User: How can a binder grip a surface where lysines and arginines crowd around exposed hydrophobic side chains? The target is a DNA-binding PadR family transcriptional regulator from Selenomonadales, and the design is a 68-residue minibinder.

Target sequence: MRLTNKEKKVWIKHITGLLILRILKDRPAYGNQIADEIKRETQETINPNPNFIYPLLREMEENGYVEGSWENPNTRGKRIYTIAESGFVYFEQLKEAAQAKFLELERRQKLIRRFLFEE

Starting design: MTDDEAREAFEELADLIFVFGAALNLDAAAGSDDDSEDEIMDRAIELQEEAREDERAFFEELIEARNR

Predicted starting complex, target first:
């Protein structure tokens, strides 16, 4: 069964969310620091745009997976994110889902390889 | 497995590859400061679908080579 565009959007958010939560498990961070860390750790293969990462962080905060606070409540310039208790649980759920998909990918790749080259 | 079954397996593999590669296009998908989250995702999907057309064409060449 092919992925619908709706399902594709869910997976874009799931993979990006997994990376966000992995970073926040180590330390609190500002949104720009999270984006920079994702870029650095993926050797610049993933560079989330601010118009994507900040709405995603807001959604995750609304769902209770992260907590945000203003560095200075009067200026509201920088928002510091920390992982919430339910965020640790959600991280494990996302990791399990991604691992299951990776195993499916390996199985499909082997099937195609045998079809093309071994028979 | 028939050639048609192999084509379906390719499409299933391409979907699984999308799961892990979808975020790769997020930077290239952003065109302006006004783009919404949803518009960025739409463009990222479009870019991947364009690349997938090339991959599909290459897979057809591999099927043809196998059948020779």
């Amino acid at each position: 069964m092919r992925l619908t565009n709706k399902e594709k959007k869910v997976w874009i958010k799931h993979i990006t969310g997994l990376l966000i939560l992995r970073i926040l498990k180590d330390r609190p961070a500002y949104g720009n620091q999270i984006a920079d860390e994702i870029k650095r750790e993926t050797q610049e293969t993933i560079n989330p745009n601010p118009n994507f990462i900040y709405p995603l962080l807001r959604e995750m905060e609304e769902n209770g997976y992260v907590e945000g606070s203003w560095e200075n409540p009067n200026t509201r310039g920088k928002r510091i994110y920390t992982i919430a208790e339910s965020g640790f649980v959600y991280f494990e759920q996302l990791k399990e889902a991604a691992q299951a998909k990776f195993l499916e990918l390996e199985r499909r790749q082997k099937l195609i390889r045998r079809f093309l080259f071994e028979e | 497995m028939t050639d048609d079954e192999a084509r379906e397996a390719f499409e299933e593999l391409a979907d699984l590859i999308f799961v892990f590669g979808a975020a790769l296009n997020l930077d290239a998908a952003a065109g302006s400061d006004d783009d919404s989250e949803d518009e960025i995702m739409d463009r990222a999907i479009e870019l991947q679908e364009e690349a997938r057309e090339d991959e599909r064409a290459f897979f057809e060449e591999l099927i043809e080579a196998r059948n020779r």

Model: It has to cover nonpolar patches while accommodating the positive charges beside them, here using two helices and their connecting loop. Every structure and every effect on binding discussed here comes from a computational prediction, not a measurement.

User: The first step changes the binder from L to R at position 24. What happens?

Model: L24, in the first helix, touches target T45 and I46. The mutation ranks worse and is dropped. Arginine makes backbone hydrogen bonds with target T45 and N47 but leaves I46, a nonpolar contact that probably matters more.

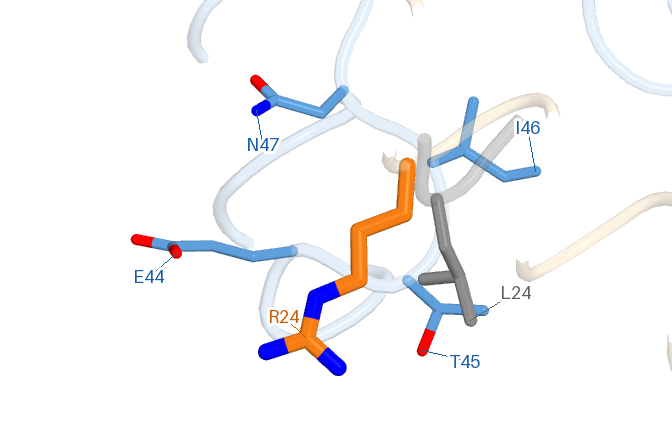
L to R at position 24, with the old side chain gray, the new one orange, and target T45, I46 and N47 blue. Each close-up shows one of several predicted models, with close polar atoms joined by dashes; only those that persist from model to model count as bonds in the text.

User: What about R to K at position 66?

Model: R66, late in the second helix, lies against target F115 and L116 and hydrogen bonds to the F115 backbone. Predicted affinity is about level, so arginine stays. Lysine keeps only the F115 contact, suggesting the hydrogen bond adds little.

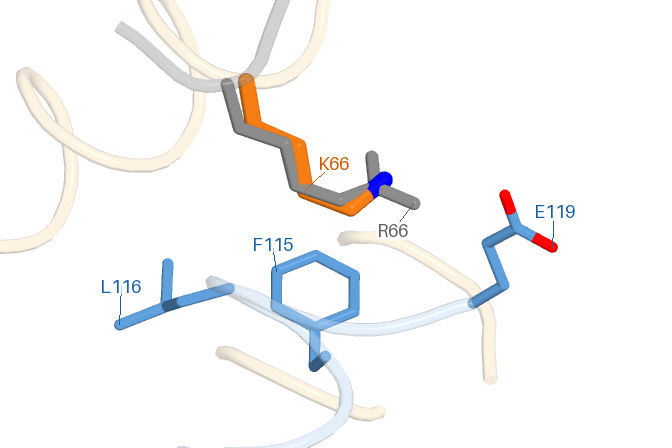
R to K at position 66, near target F115, L116 and E119.

User: And E to L at position 11, V to Y at position 19 and I to Y at position 40 together?

Model: Binder E11 forms a salt bridge with target R2, V19 touches target W11 and K101, and I40 meets target N49, N51 and F52. This variant ranks far worse and is discarded. It cannot be placed reliably on the target, so no contacts identify a culprit.

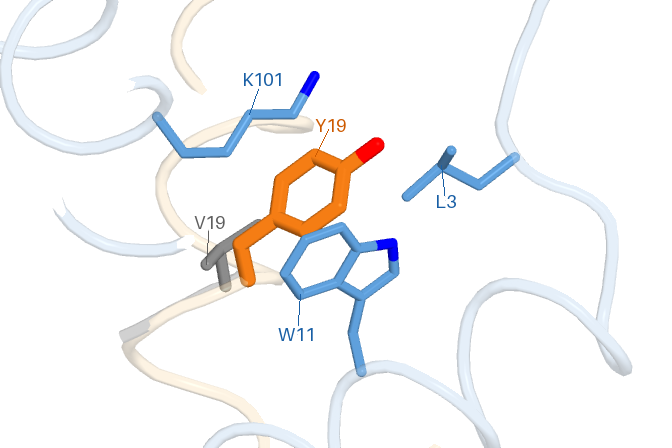
V to Y at position 19, with target L3, W11 and K101.

User: Next come A to V at position 6, L to A at position 16 and F to A at position 18.

Model: Along the first helix, A6 touches target F115, L16 meets target K101, E104, L105 and R108, and F18 covers target K8 and I12. Predicted affinity falls sharply, and the starting design stands. V6 still meets target F115, A16 reaches only target L105, and A18 has no lasting partner. Lost packing is plausible, though the mutations' effects cannot be separated.

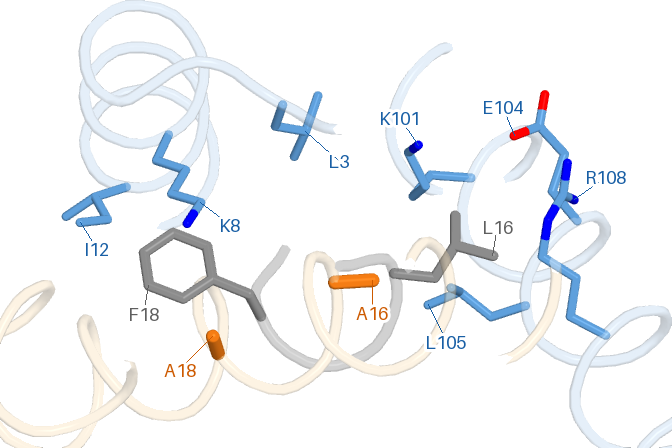
L to A at position 16 and F to A at position 18, with target K8, I12, K101 and L105.

User: How about E to I at position 11, F to W at position 20 and L to M at position 26?

Model: E11 pairs with target R2, F20 nestles among target A98, K101, F102 and L105, and L26 touches target I12 and F52. The combination ranks far worse and is set aside. No dependable binding arrangement emerges, leaving the cause unresolved.

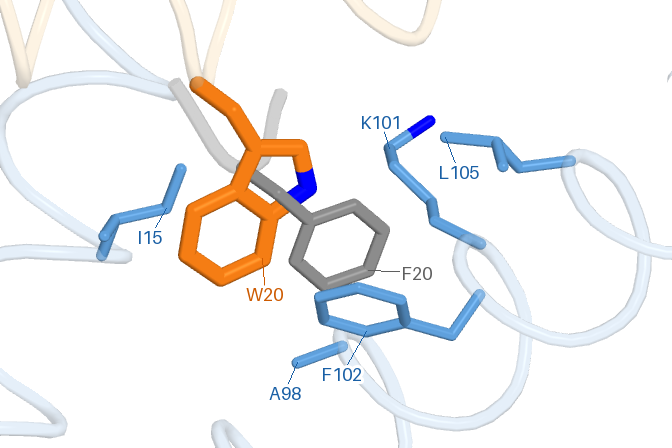
F to W at position 20, among target I15, A98, K101, F102 and L105.

User: What does E to M at position 37 do?

Model: E37, early in the second helix, forms a salt bridge with target K13 and touches target F52 and P55, close to the target's acidic E59. Predicted affinity rises, making this the best design so far. Methionine lies against target K13, F52, P55 and L56. Added nonpolar contact and relief from charge repulsion probably outweigh the lost salt bridge.

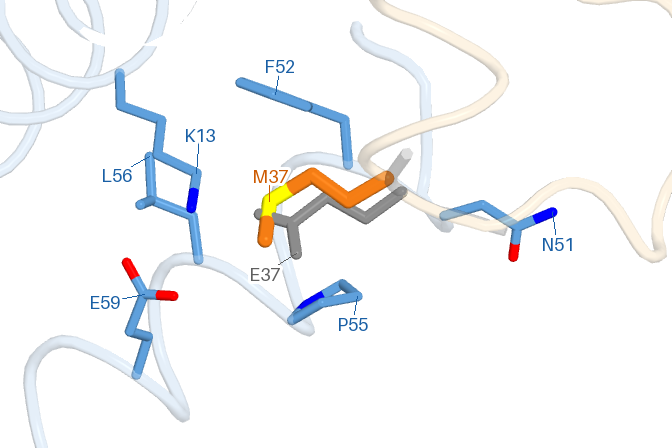
E to M at position 37, with target K13, F52, P55, L56 and E59.

User: Building on that, what about D to I at position 3, E to D at position 8 and V to L at position 19?

Model: D3 only grazes target F115, E8 brushes target M1 and R2, and V19 rests on target W11. The variant ranks far worse and is not kept. Its placement is too uncertain to explain why.

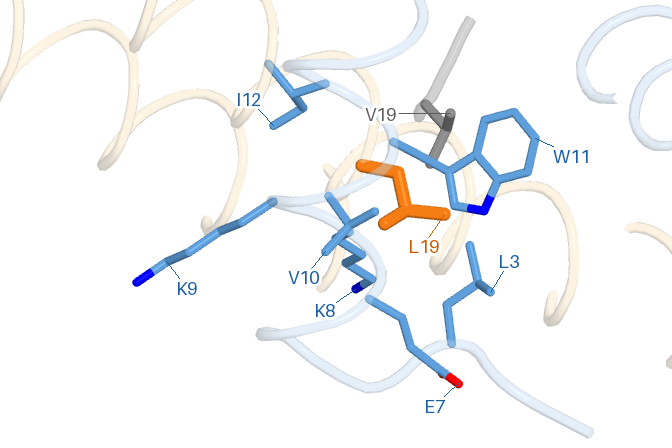
V to L at position 19, overlaid on the earlier design's pose near target L3, K8, W11 and I12.

User: And A to E at position 9?

Model: A9, in the first helix, touches target I112. The ranking is essentially unchanged, so alanine remains. Glutamate reaches target L111 and I112 and forms a salt bridge with target R108, but binder E12 loses its own bridge to that arginine. The exchange may simply cancel out.

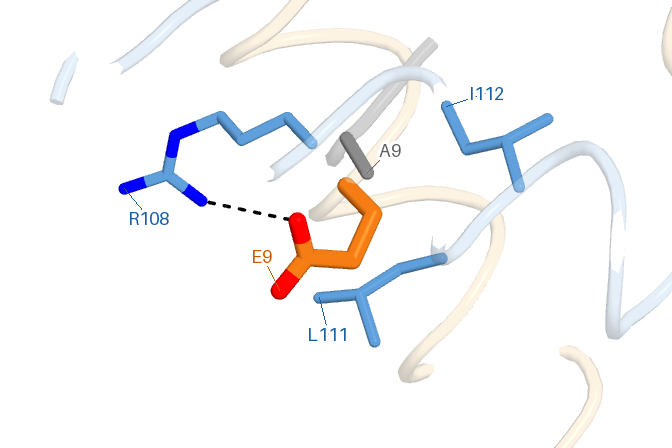
A to E at position 9, beside target R108, L111 and I112.

User: What follows from A to L at position 23?

Model: In the best design so far, this first-helix alanine touches target I15. Predicted affinity falls, and the mutation is dropped. Leucine reaches both I15 and I46 on the target, but distant contacts with target R2 and K8 disappear. Its bulk may shift the binder's seating.

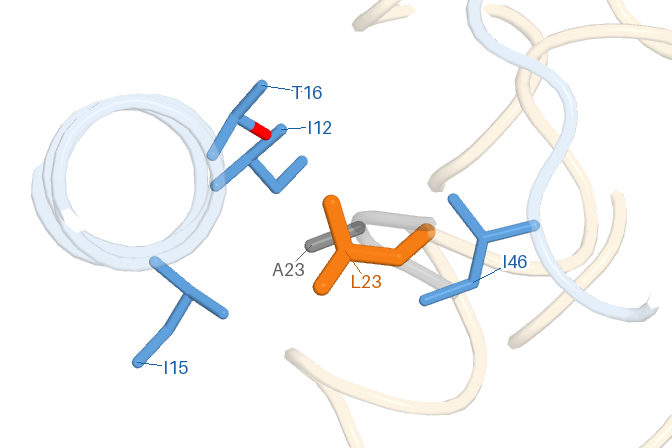
A to L at position 23, with target I12, I15, T16 and I46.

User: Now take L to D at position 16, V to I at position 19 and M to L at position 37.

Model: L16 currently touches target K101, E104 and L105, V19 meets target W11, and M37 contacts target K13, F52, P55 and L56. This step ranks better, and all three mutations carry forward. D16 forms salt bridges with target K101 and R108 while still touching L105. I19 spans target L3, W11 and K101, and L37 retains target K13 and L56. Charge pairing and fuller packing around target W11 could both help, but no mutation can be credited alone.

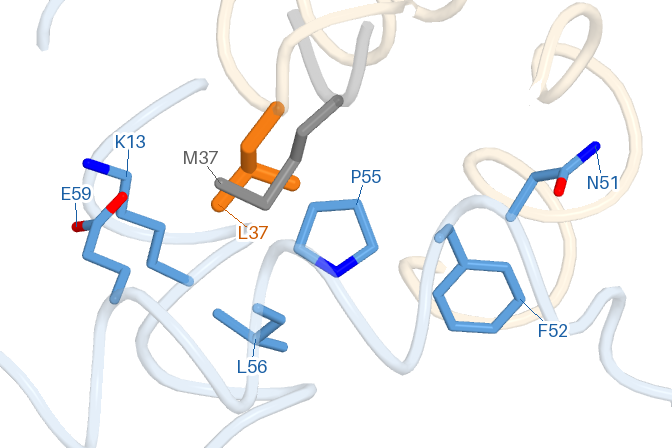
M to L at position 37, with target K13, F52, P55 and L56.

User: How does R to K at position 66 fare in this new background?

Model: R66 still touches target F115 and L116 and bonds to the F115 backbone. Predicted affinity hardly moves, and arginine is retained. Lysine touches both residues without the hydrogen bond, which again looks dispensable.

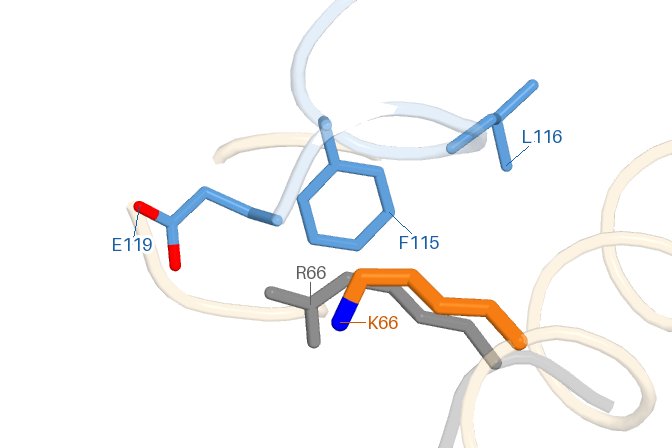
R to K at position 66, beside target F115, L116 and E119.

User: What about I to Y at position 45?

Model: I45, in the second helix, sits against target N5, K8 and K9. Tyrosine ranks worse and is not adopted. It keeps target N5 and K8 but loses K9, while binder I19 loses target L3 and K101. The ring probably fits less well than a compact aliphatic chain.

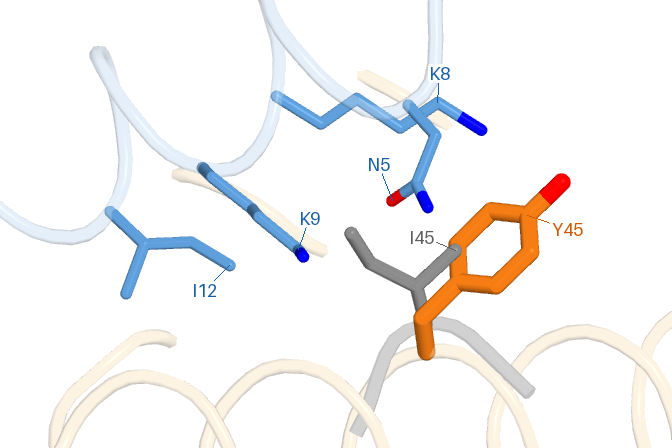
I to Y at position 45, near target N5, K8, K9 and I12.

User: Suppose A to E at position 9, A to P at position 28 and R to K at position 66 come together.

Model: A9 touches target I112, A28 has no consistent partner, and R66 meets target F115 and L116. Predicted affinity falls, so none is kept. E9 again pairs with target R108, K66 lacks the backbone hydrogen bond, and P28 gains no partner. Since the other two mutations are about neutral alone, the likely cause is proline disturbing the end of the first helix.

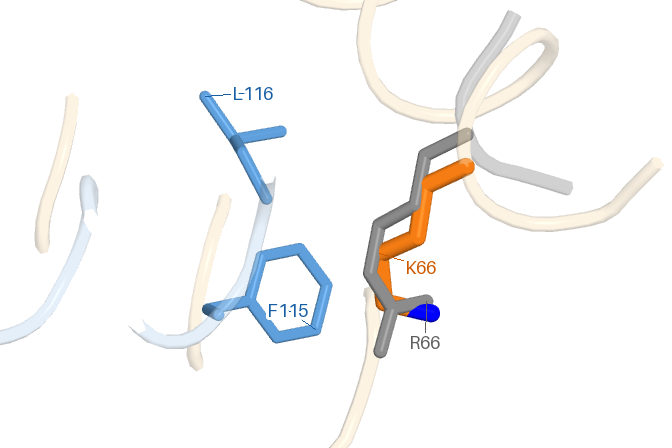
R to K at position 66, with target F115 and L116.

User: And A to L at position 6?

Model: A6 rests against target F115. The mutation ranks far worse, so alanine stays. Leucine touches target I112, F115 and L116, so lost contacts do not explain the result. Close approach may require a small residue here, which would also fit the earlier combination containing valine.

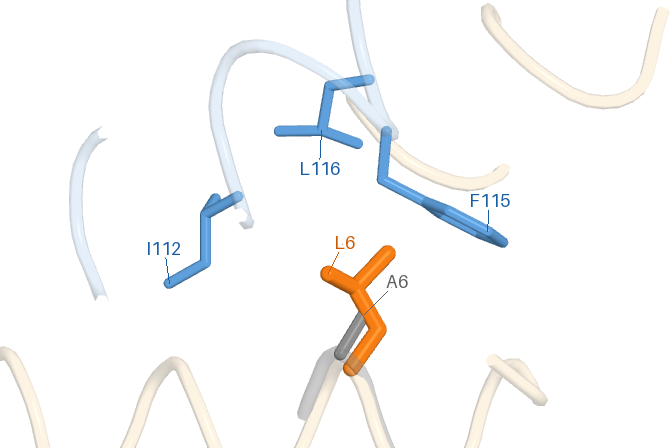
A to L at position 6, near target I112, F115 and L116.

User: What does A to I at position 30 do?

Model: A30, in the connecting loop, touches target N49 and N51. The two designs rank about equally, and alanine is kept. I30 makes a backbone hydrogen bond to target N49. Elsewhere, binder I19 gains target K8 and I12 while binder L26 loses target F52, so gains and losses may balance.

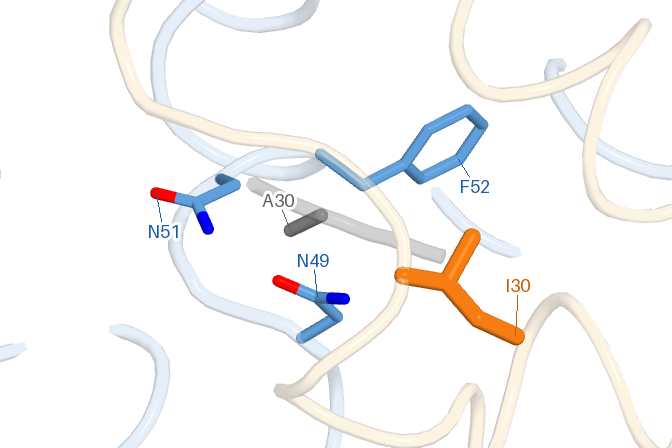
A to I at position 30, beside target N49, N51 and F52.

User: How about R to W at position 56?

Model: R56, in the second helix, sits near the like charge of target R2. Predicted affinity falls steeply, and the mutation is rejected. Tryptophan finds no stable target contact, and binder D15 trades its salt bridges with target R2 and K8 for contact with target L3. Disturbing this charged network may cost more than removing the repulsion saves.

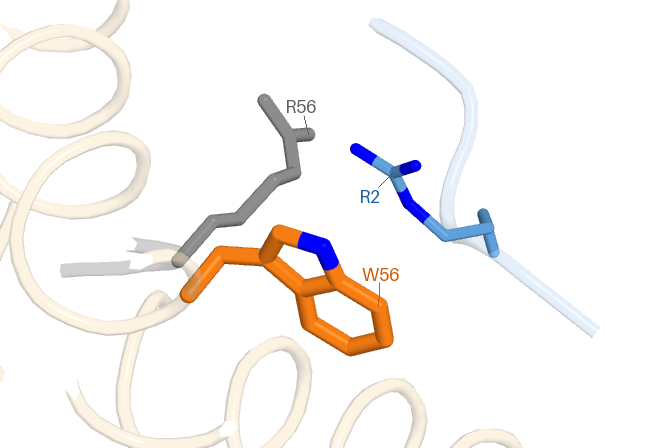
R to W at position 56, with target R2.

User: Which design is best overall?

Model: It carries L to D at position 16, V to I at position 19 and E to L at position 37, and ranks far better than the start, with a confidently predicted interface.

Final design: MTDDEAREAFEELADDIFIFGAALNLDAAAGSDDDSLDEIMDRAIELQEEAREDERAFFEELIEARNR

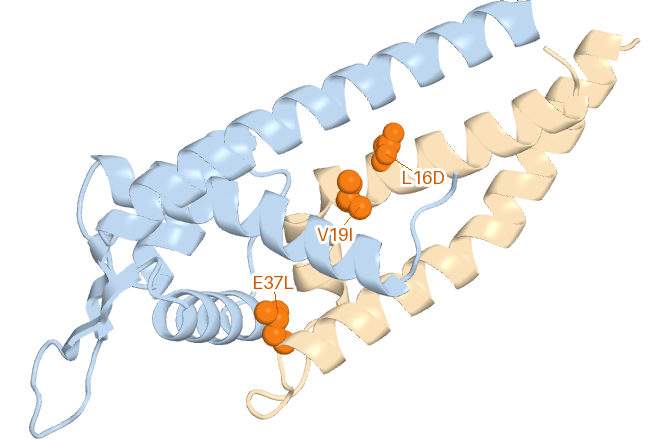
The final complex, with the target pale blue, the binder pale orange, and side chains that differ from the start as orange spheres.

User: So what does this target want from a binder?

Model: The predictions favor a hydrophobic face bordered by acids. Binder L13 and F20 lie around target L105, F18 and L26 cover target I12, and F59 meets target I112 and L116, though no step isolates their contributions. Acidic binder residues at 11, 12, 15, 16, 38, 42 and 49 complement the target's R2, K8, K9, K101 and R108.

Binder position 37 favors a nonpolar side chain over glutamate, 24 favors leucine over arginine, and 45 favors isoleucine over tyrosine. Valine or isoleucine suits position 19, although that evidence comes only from combined mutations. Positions 9, 30 and 66 tolerate the individual substitutions tried, without gain. The predictions argue against enlarging the alanines at 6 and 23, placing tryptophan at 56 and, probably, putting proline in the helix at 28.